# Reshaping a minibinder against a putative alcohol dehydrogenase

The target is a putative bacterial alcohol dehydrogenase.

Target sequence: MNNFNLHTPTRILFGKGAIAGLREQIPHDARVLITYGGGSVKKTGVLDQVLDALKGMDVLEFGGIEPNPAYETLMNAVKLVREQKVTFLLAVGGGSVLDGTKFIAAAANYPENIDPWHILQTGGKEIKSAIPMGCVLTLPATGSESNAGAVISRKTTGDKQAFHSAHVQPVFAVLDPVYTYTLPPRQVANGVVDAFVHTVEQYVTKRLMPKFRTVSQKAFC

Starting binder: SSDEEQAEADKKFHDQTVFKLAQILAAATPLMEKFAEKMGDTTNLKEFEALVAQFFEAAKDPNDPEEFARVTQKIAALLKRAVKEYFAWEDNQ

Modelled complex:
Amino acid sequence: MNNFNLHTPTRILFGKGAIAGLREQIPHDARVLITYGGGSVKKTGVLDQVLDALKGMDVLEFGGIEPNPAYETLMNAVKLVREQKVTFLLAVGGGSVLDGTKFIAAAANYPENIDPWHILQTGGKEIKSAIPMGCVLTLPATGSESNAGAVISRKTTGDKQAFHSAHVQPVFAVLDPVYTYTLPPRQVANGVVDAFVHTVEQYVTKRLMPKFRTVSQKAFC
Amino acid sequence: SSDEEQAEADKKFHDQTVFKLAQILAAATPLMEKFAEKMGDTTNLKEFEALVAQFFEAAKDPNDPEEFARVTQKIAALLKRAVKEYFAWEDNQ
Repeated sequence: MNNFNLHTPTRILFGKGAIAGLREQIPHDARVLITYGGGSVKKTGVLDQVLDALKGMDVLEFGGIEPNPAYETLMNAVKLVREQKVTFLLAVGGGSVLDGTKFIAAAANYPENIDPWHILQTGGKEIKSAIPMGCVLTLPATGSESNAGAVISRKTTGDKQAFHSAHVQPVFAVLDPVYTYTLPPRQVANGVVDAFVHTVEQYVTKRLMPKFRTVSQKAFC
Repeated sequence: SSDEEQAEADKKFHDQTVFKLAQILAAATPLMEKFAEKMGDTTNLKEFEALVAQFFEAAKDPNDPEEFARVTQKIAALLKRAVKEYFAWEDNQ
């Protein structure tokens, strides 16, 4: 199968070995923070491949982002970003690492006199800038990785809230099939099919069906 | 105006959909490769690879949603068929 490089607002680098294009997507003078979750990206060798692709660059690491990314954990990364003057973020993992990293990107540029939880309280509407970011995605999308949105948990209060901002949209995503499972159980295979079908149906409904469903609702007003 | 707002919303939604589907295609690729290896039949894999190429070509134009839908609907049908065929085959081994 051929590799692909699609230029949209998030540049998509798709195919086996697509990680080779990673370095070209990051400013050569950047101080990069690599964010990741538990141990899976280390055990699979994905983190080693990322580090090799970025060899010779100024790189820091922050691991331990939870499956429901926690405000308390992410604020430790925000502190690191500010203290070390990180200029680029690279999320390596699945949707929760991506969501957590979007929050870090926004919070690190947020006014220091404001609790960054305010980002969630305002739905991301007060974000004025963010640290640029990219991602290396190792797990299939489950619907929440859309369009510069993120869901963040606050463990101390039990709150779970979302925000959306164009400022946290990744500038690129590396999608290499070799980072996915080789042969999942039947239920996981059916889940992949269902996710694809559902996403296509949403697209058809929103982009193609308004043309055939005109304003009968207005007739009752 | 509202036509310009709708066009920007449509482009944003298209780009979001492309991002979601590309991630799912990355996950589907090793499935299709393993199915072909286990069954000893590359027919569905070759069709999948051709449709993925068409997906990335169609994705370039947010103003042709009919072509993008046509290609993605073909992929959806292939994935349904391939998964069903593989597990029916596996169940008879």

All structures and binding effects here are computed predictions, not measurements.

## 1. F19E/F87Y

The binder's F19, in helix 1, rests against the target's T10, I12, L137 and A173, while F87, in helix 3, meets target R186 and A189. The model rates this mutant less likely to bind than the starting design, which remains the parent.

E19 hydrogen-bonds to target T8 and N147, and Y87 adds a hydrogen bond to the target's P184 backbone. These bonds may not repay the nonpolar contact lost at position 19, though either replacement could be responsible.

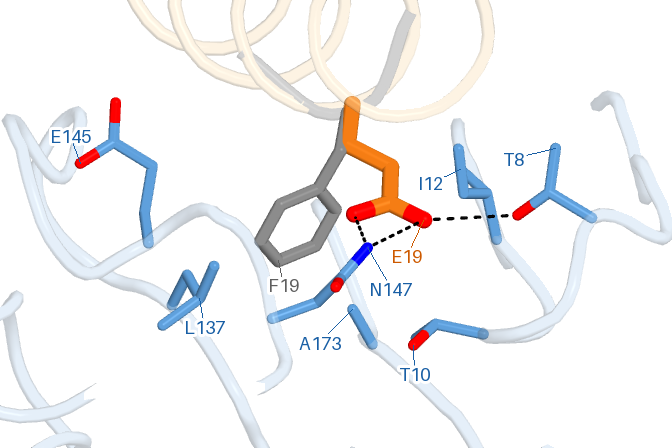
F19E, with the old side chain gray, the new one orange, and target residues including T8, I12 and N147 blue. Throughout, dashed lines are the polar contacts of just the one model drawn; the text goes by what most predictions agree on, which may be fewer bonds.

## 2. F56L/F68D

In helix 2, F56 lies against the target's F4, L6 and F14, and in helix 3, F68 touches target Y203. Binding is predicted to become less likely, so the parent stays.

L56 no longer reaches target L6, while D68 hydrogen-bonds to target Y203. Giving up aromatic rings probably leaves these hydrophobic surfaces less well covered.

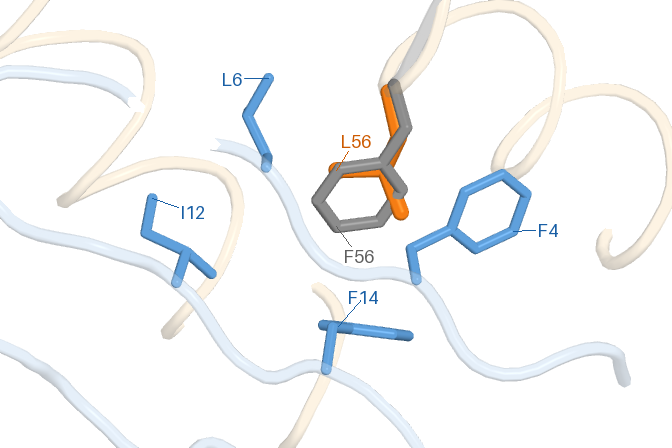
F56L beside the target's F4, L6, I12 and F14.

## 3. I24P/A59L

I24, in helix 1, contacts the target's A195 and F196, and A59, in helix 2, only grazes target L6. The model prefers the parent.

P24 keeps the same partners and L59 makes fuller contact with target L6. A likely cost is proline itself, which lacks a backbone NH and tends to distort a helix.

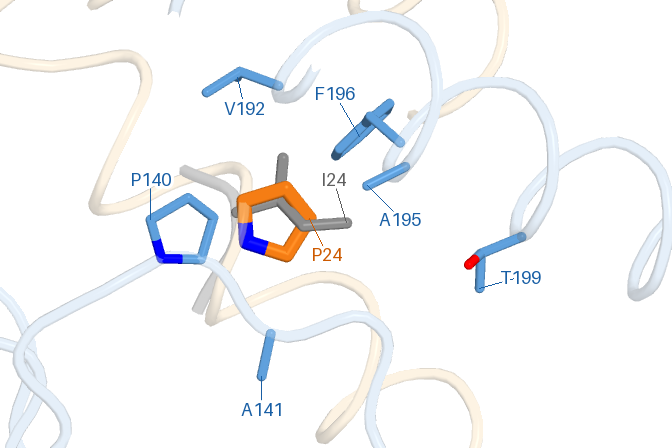
I24P near the target's A195, F196 and T199.

## 4. Q23E/F87L

Q23, in helix 1, touches the target's L137, A141 and L175, and F87 sits against target R186 and A189. By the model, this mutant is more likely to bind, and it becomes the parent.

E23 hydrogen-bonds to the target backbone at A141 and G143, despite the like charge of target E145 nearby. L87 retains contact with target R186, which gains a salt bridge to the binder's E90. Either the loop hydrogen bonds or a better fit around that arginine could explain the gain.

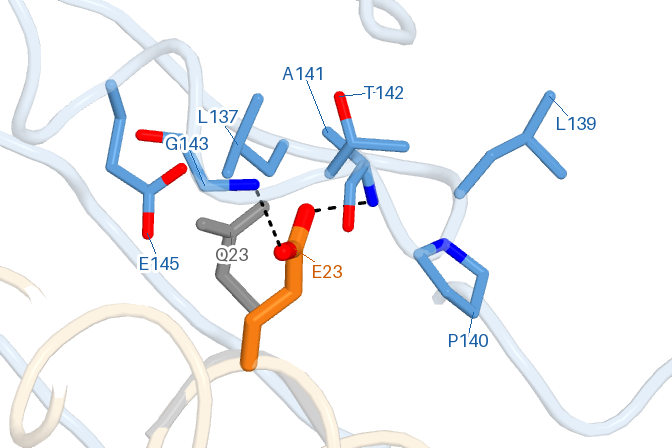
Q23E alongside the target's P140, A141, G143 and E145.

## 5. F19N/I75S

F19 now contacts the target's T10, I12, E145 and S146, while I75, in helix 3, leans on target F196. The predicted chance of binding falls, and neither replacement is kept.

N19 hydrogen-bonds to target S146 but loses target T10, and S75 still touches target F196. Both put small polar groups against nonpolar side chains, which is plausibly unfavorable.

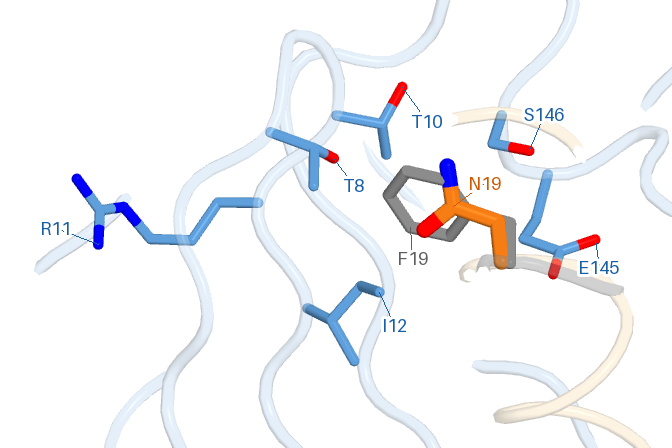
F19N among the target's T10, I12, E145 and S146.

## 6. K60R

K60, in helix 2, makes only glancing contact with the target's L6. The model finds the mutant about as likely to bind as the parent, so lysine stays.

R60 lies more fully against that leucine. Exchanging one long, positive side chain for another seems to matter little here.

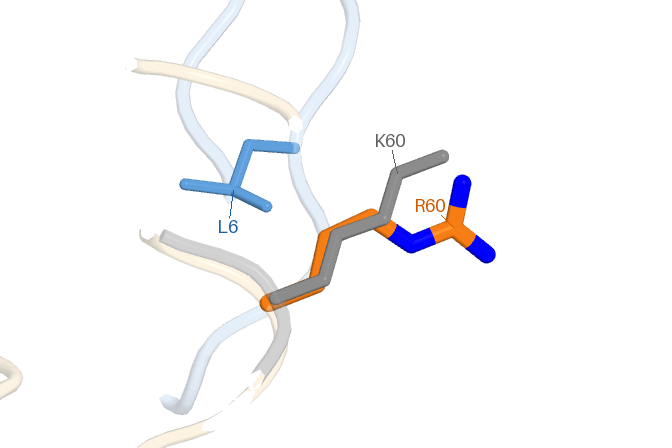
K60R next to the target's L6.

## 7. A26Y/V52M

A26, in helix 1, skims the target's F14, L175, P177 and T180, and V52, in helix 2, touches target M1 and F4. This pair makes binding less likely in the model and is dropped.

Y26 spreads across target L175, D176, P177 and T180 and hydrogen-bonds to the target's L137 backbone. M52 trades target M1 for F14. The contacts alone do not explain the decline, although either larger side chain might crowd its site.

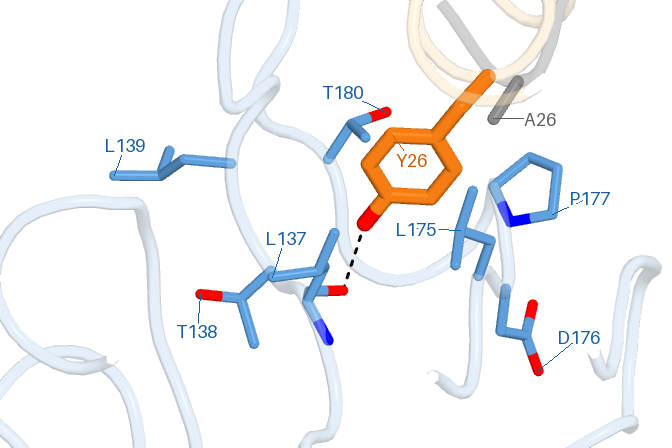
A26Y with the target's L137, L175, D176, P177 and T180.

## 8. A22Q/I24M

In helix 1, A22 is just within reach of the target's I12, F14 and L175, and I24 meets target A195 and F196. The mutant is predicted to be less likely to bind, and the parent stands.

Q22 settles against target I12 and L175, while M24 keeps isoleucine's partners. A polar amide in greasy surroundings could be costly, as could restraining a flexible methionine.

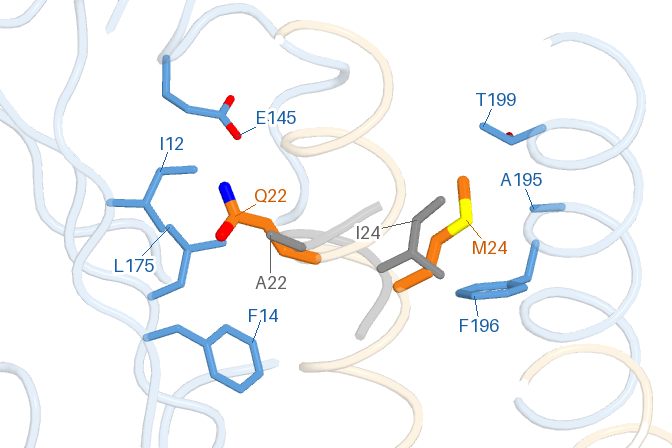
A22Q/I24M near the target's I12, L175, A195 and F196.

## 9. A26V/T72N

A26 lightly brushes the target's F14, L175, P177 and T180, while T72, in helix 3, contacts target V200. Modelled binding becomes more likely, and both replacements carry forward.

V26 makes firm contact with those same target residues and with target D176. N72 touches target F196 as well as V200. Valine may fill a space too large for alanine and too tight for tyrosine, but its effect is not separated from that of N72.

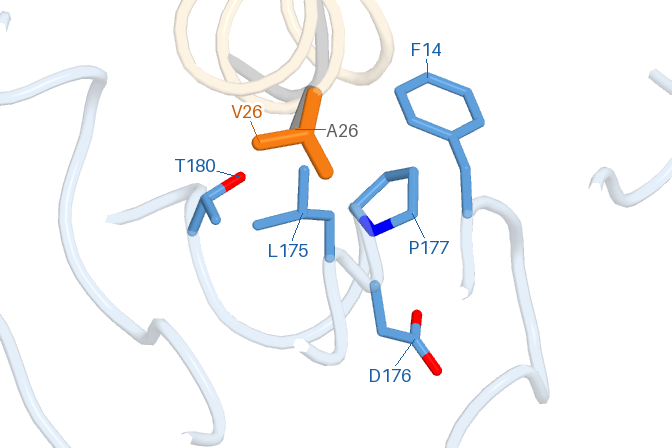
A26V facing the target's F14, L175, D176, P177 and T180.

## 10. P30V

P30, in helix 1, scarcely reaches the target's P177 and T180. The model judges the mutant more likely to bind, making it the new parent.

V30 rests against P177 and T182 in a target loop. This lone replacement probably helps by improving the fit, and perhaps by restoring a backbone NH to the helix.

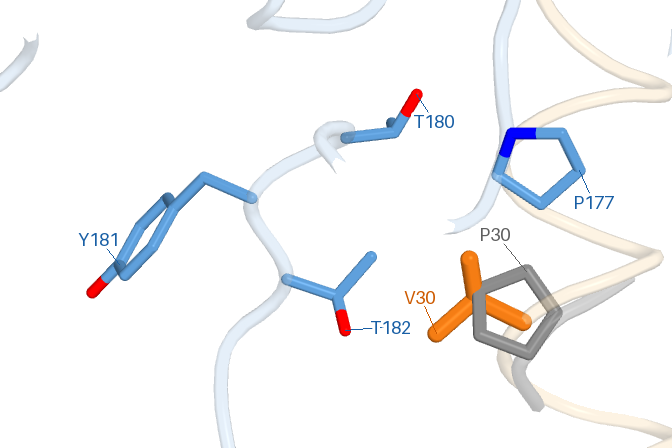
P30V beside the target's P177, T180, Y181 and T182.

## 11. F35W

F35, in helix 1, lies against the target's P185. With tryptophan, the design is far less likely to bind by the model, so phenylalanine remains.

W35 contacts target A189 instead, while the binder's V26 loses target D176 and T180, and V30 loses target T182. The larger ring may be displacing this stretch of helix.

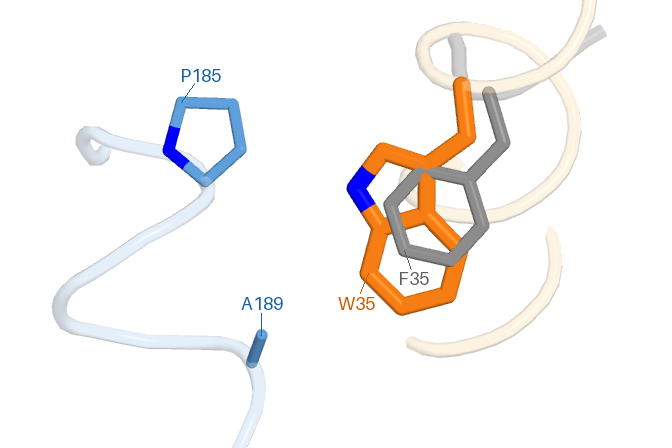
F35W near the target's P185 and A189.

## 12. A22G

In the current parent, A22 touches the target's I12. Glycine lowers the predicted likelihood of binding and is not adopted.

G22 loses that contact and only grazes target F14 and L175. Alanine's methyl group probably offers both a snug nonpolar fit and a steadier helix.

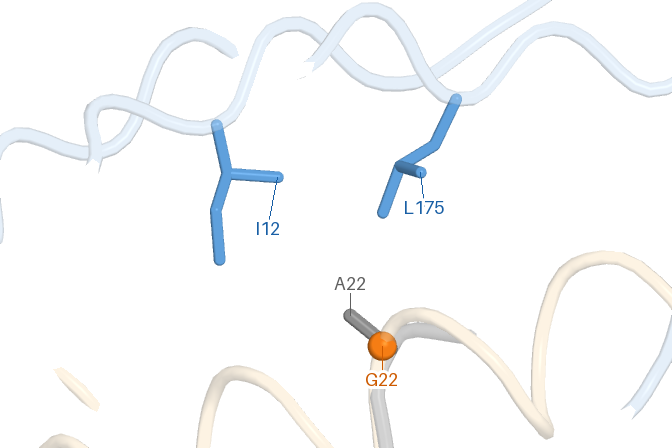
A22G with the target's I12 and L175.

## 13. F19H/L31V

F19 sits against the target's T10, I12, N147 and A173, and L31, further along helix 1, covers target P185, A189 and V192. The computed chance of binding drops sharply, leaving the parent in place.

H19 hydrogen-bonds to target T8, E145 and the T10 backbone, while V31 reaches only target A189. Once again, new hydrogen bonds at position 19 accompany a decline, though the shorter side chain at 31 could account for much of it.

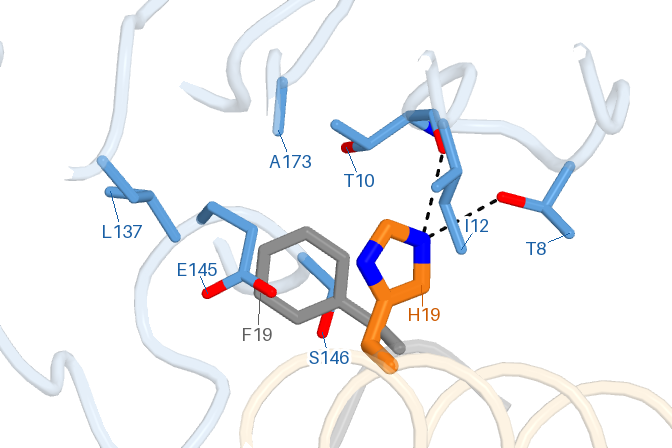
F19H among the target's T8, T10, I12 and E145.

## 14. V26N/F35Y

V26 nestles against the target's F14, L175, D176, P177 and T180, and F35 meets target P185. The model considers this mutant far less likely to bind, and it is set aside.

N26 retains only target L175 and P177, while Y35 leaves target P185 and hardly reaches A189. Added polarity and lost packing at either site are plausible causes.

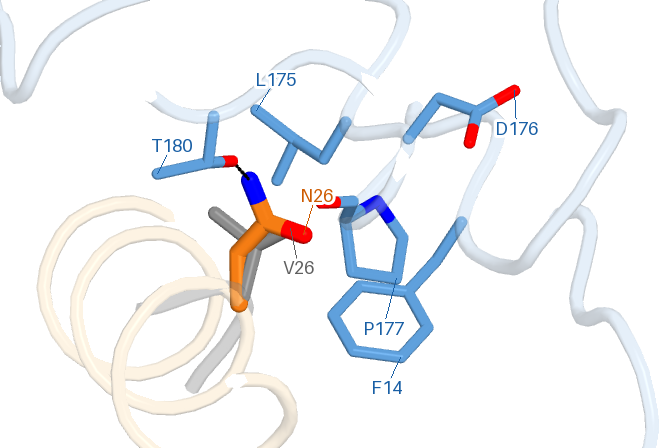
V26N facing the target's F14, L175, P177 and T180.

## 15. E33A/L87V

E33, in helix 1, forms a salt bridge with the target's K16. L87 lies against target R186 and hydrogen-bonds to it through the binder's backbone. Binding is less likely according to the model, so the parent is retained.

A33 has no lasting target contact, and V87 touches target R186 without the hydrogen bond. Either missing interaction could matter.

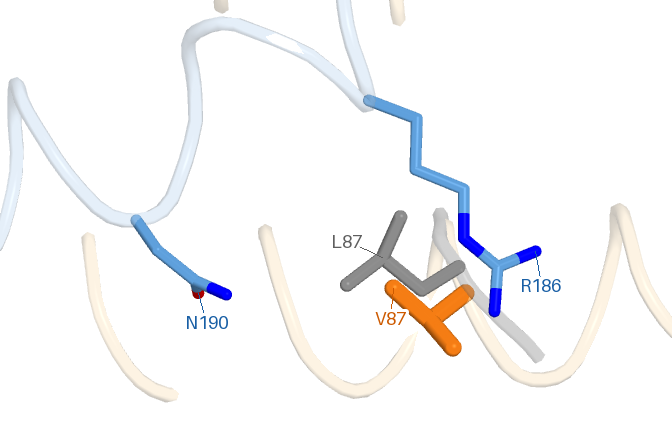
L87V beside the target's R186 and N190.

## 16. L87F

This replacement restores the starting residue at position 87, where leucine touches and makes a backbone hydrogen bond to the target's R186. The mutant is predicted to be far less likely to bind, and leucine stays.

F87 adds contact with target A189 but loses the hydrogen bond, and the binder's V26 loses target D176 and T180. The ring may alter how the whole binder sits. This suggests that F87L contributed in mutant 4, although the parent has since changed.

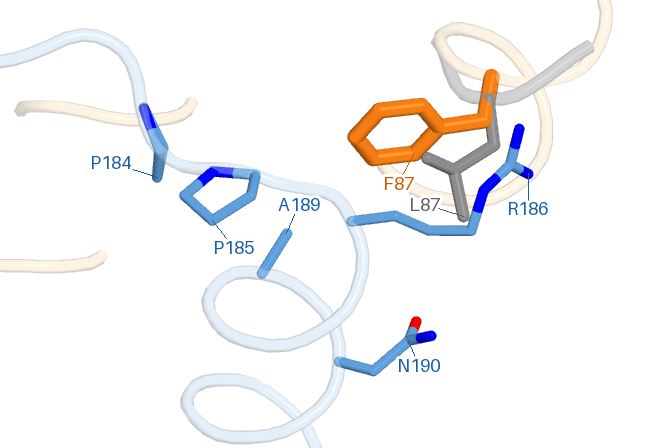
L87F near the target's P185, R186 and A189.

## What this target wants from a binder

The best design carries Q23E/A26V/P30V/T72N/F87L. The model rates it far more likely to bind than the start and is confident in its interface.

Final binder: SSDEEQAEADKKFHDQTVFKLAEILVAATVLMEKFAEKMGDTTNLKEFEALVAQFFEAAKDPNDPEEFARVNQKIAALLKRAVKEYLAWEDNQ

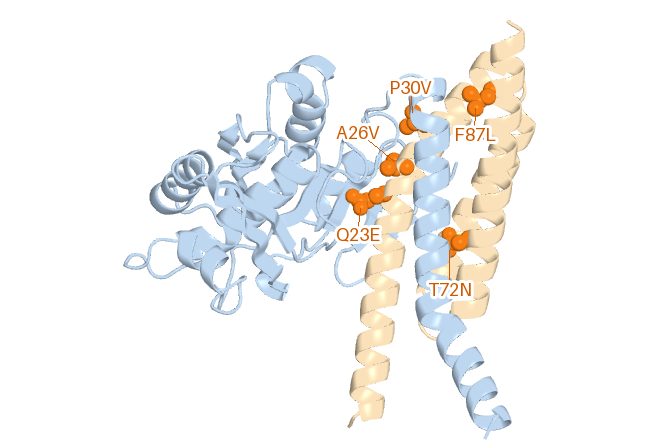
The final complex, with the target pale blue, the binder pale orange, and side chains that differ from the start as orange spheres.

The predictions favor a largely nonpolar binder face with closely fitted side chains. Helix 1 carries much of it: F19 and a small A22 against target I12, and L21, I24 and L25 around target F196. Compact valines at 26 and 30 flank target P177, while L31 and F35 meet target P185. From the other helices, V52 and F56 cover target F4 and F14, and F68 and I75 meet target Y203 and F196, respectively.

The favored design also pairs E33 with target K16, and surrounds target R186 with L87 and the acidic E90 and D91. Support is clearest for A22, V30, F35 and L87, each tested by a single replacement. E23, V26 and N72 arrived only in pairs.

The predictions argue against larger rings at 35, phenylalanine at 87, glycine at 22 and proline within helix 1. Paired replacements also caution against trading nonpolar packing for polar groups, especially at 19, even when new hydrogen bonds appear.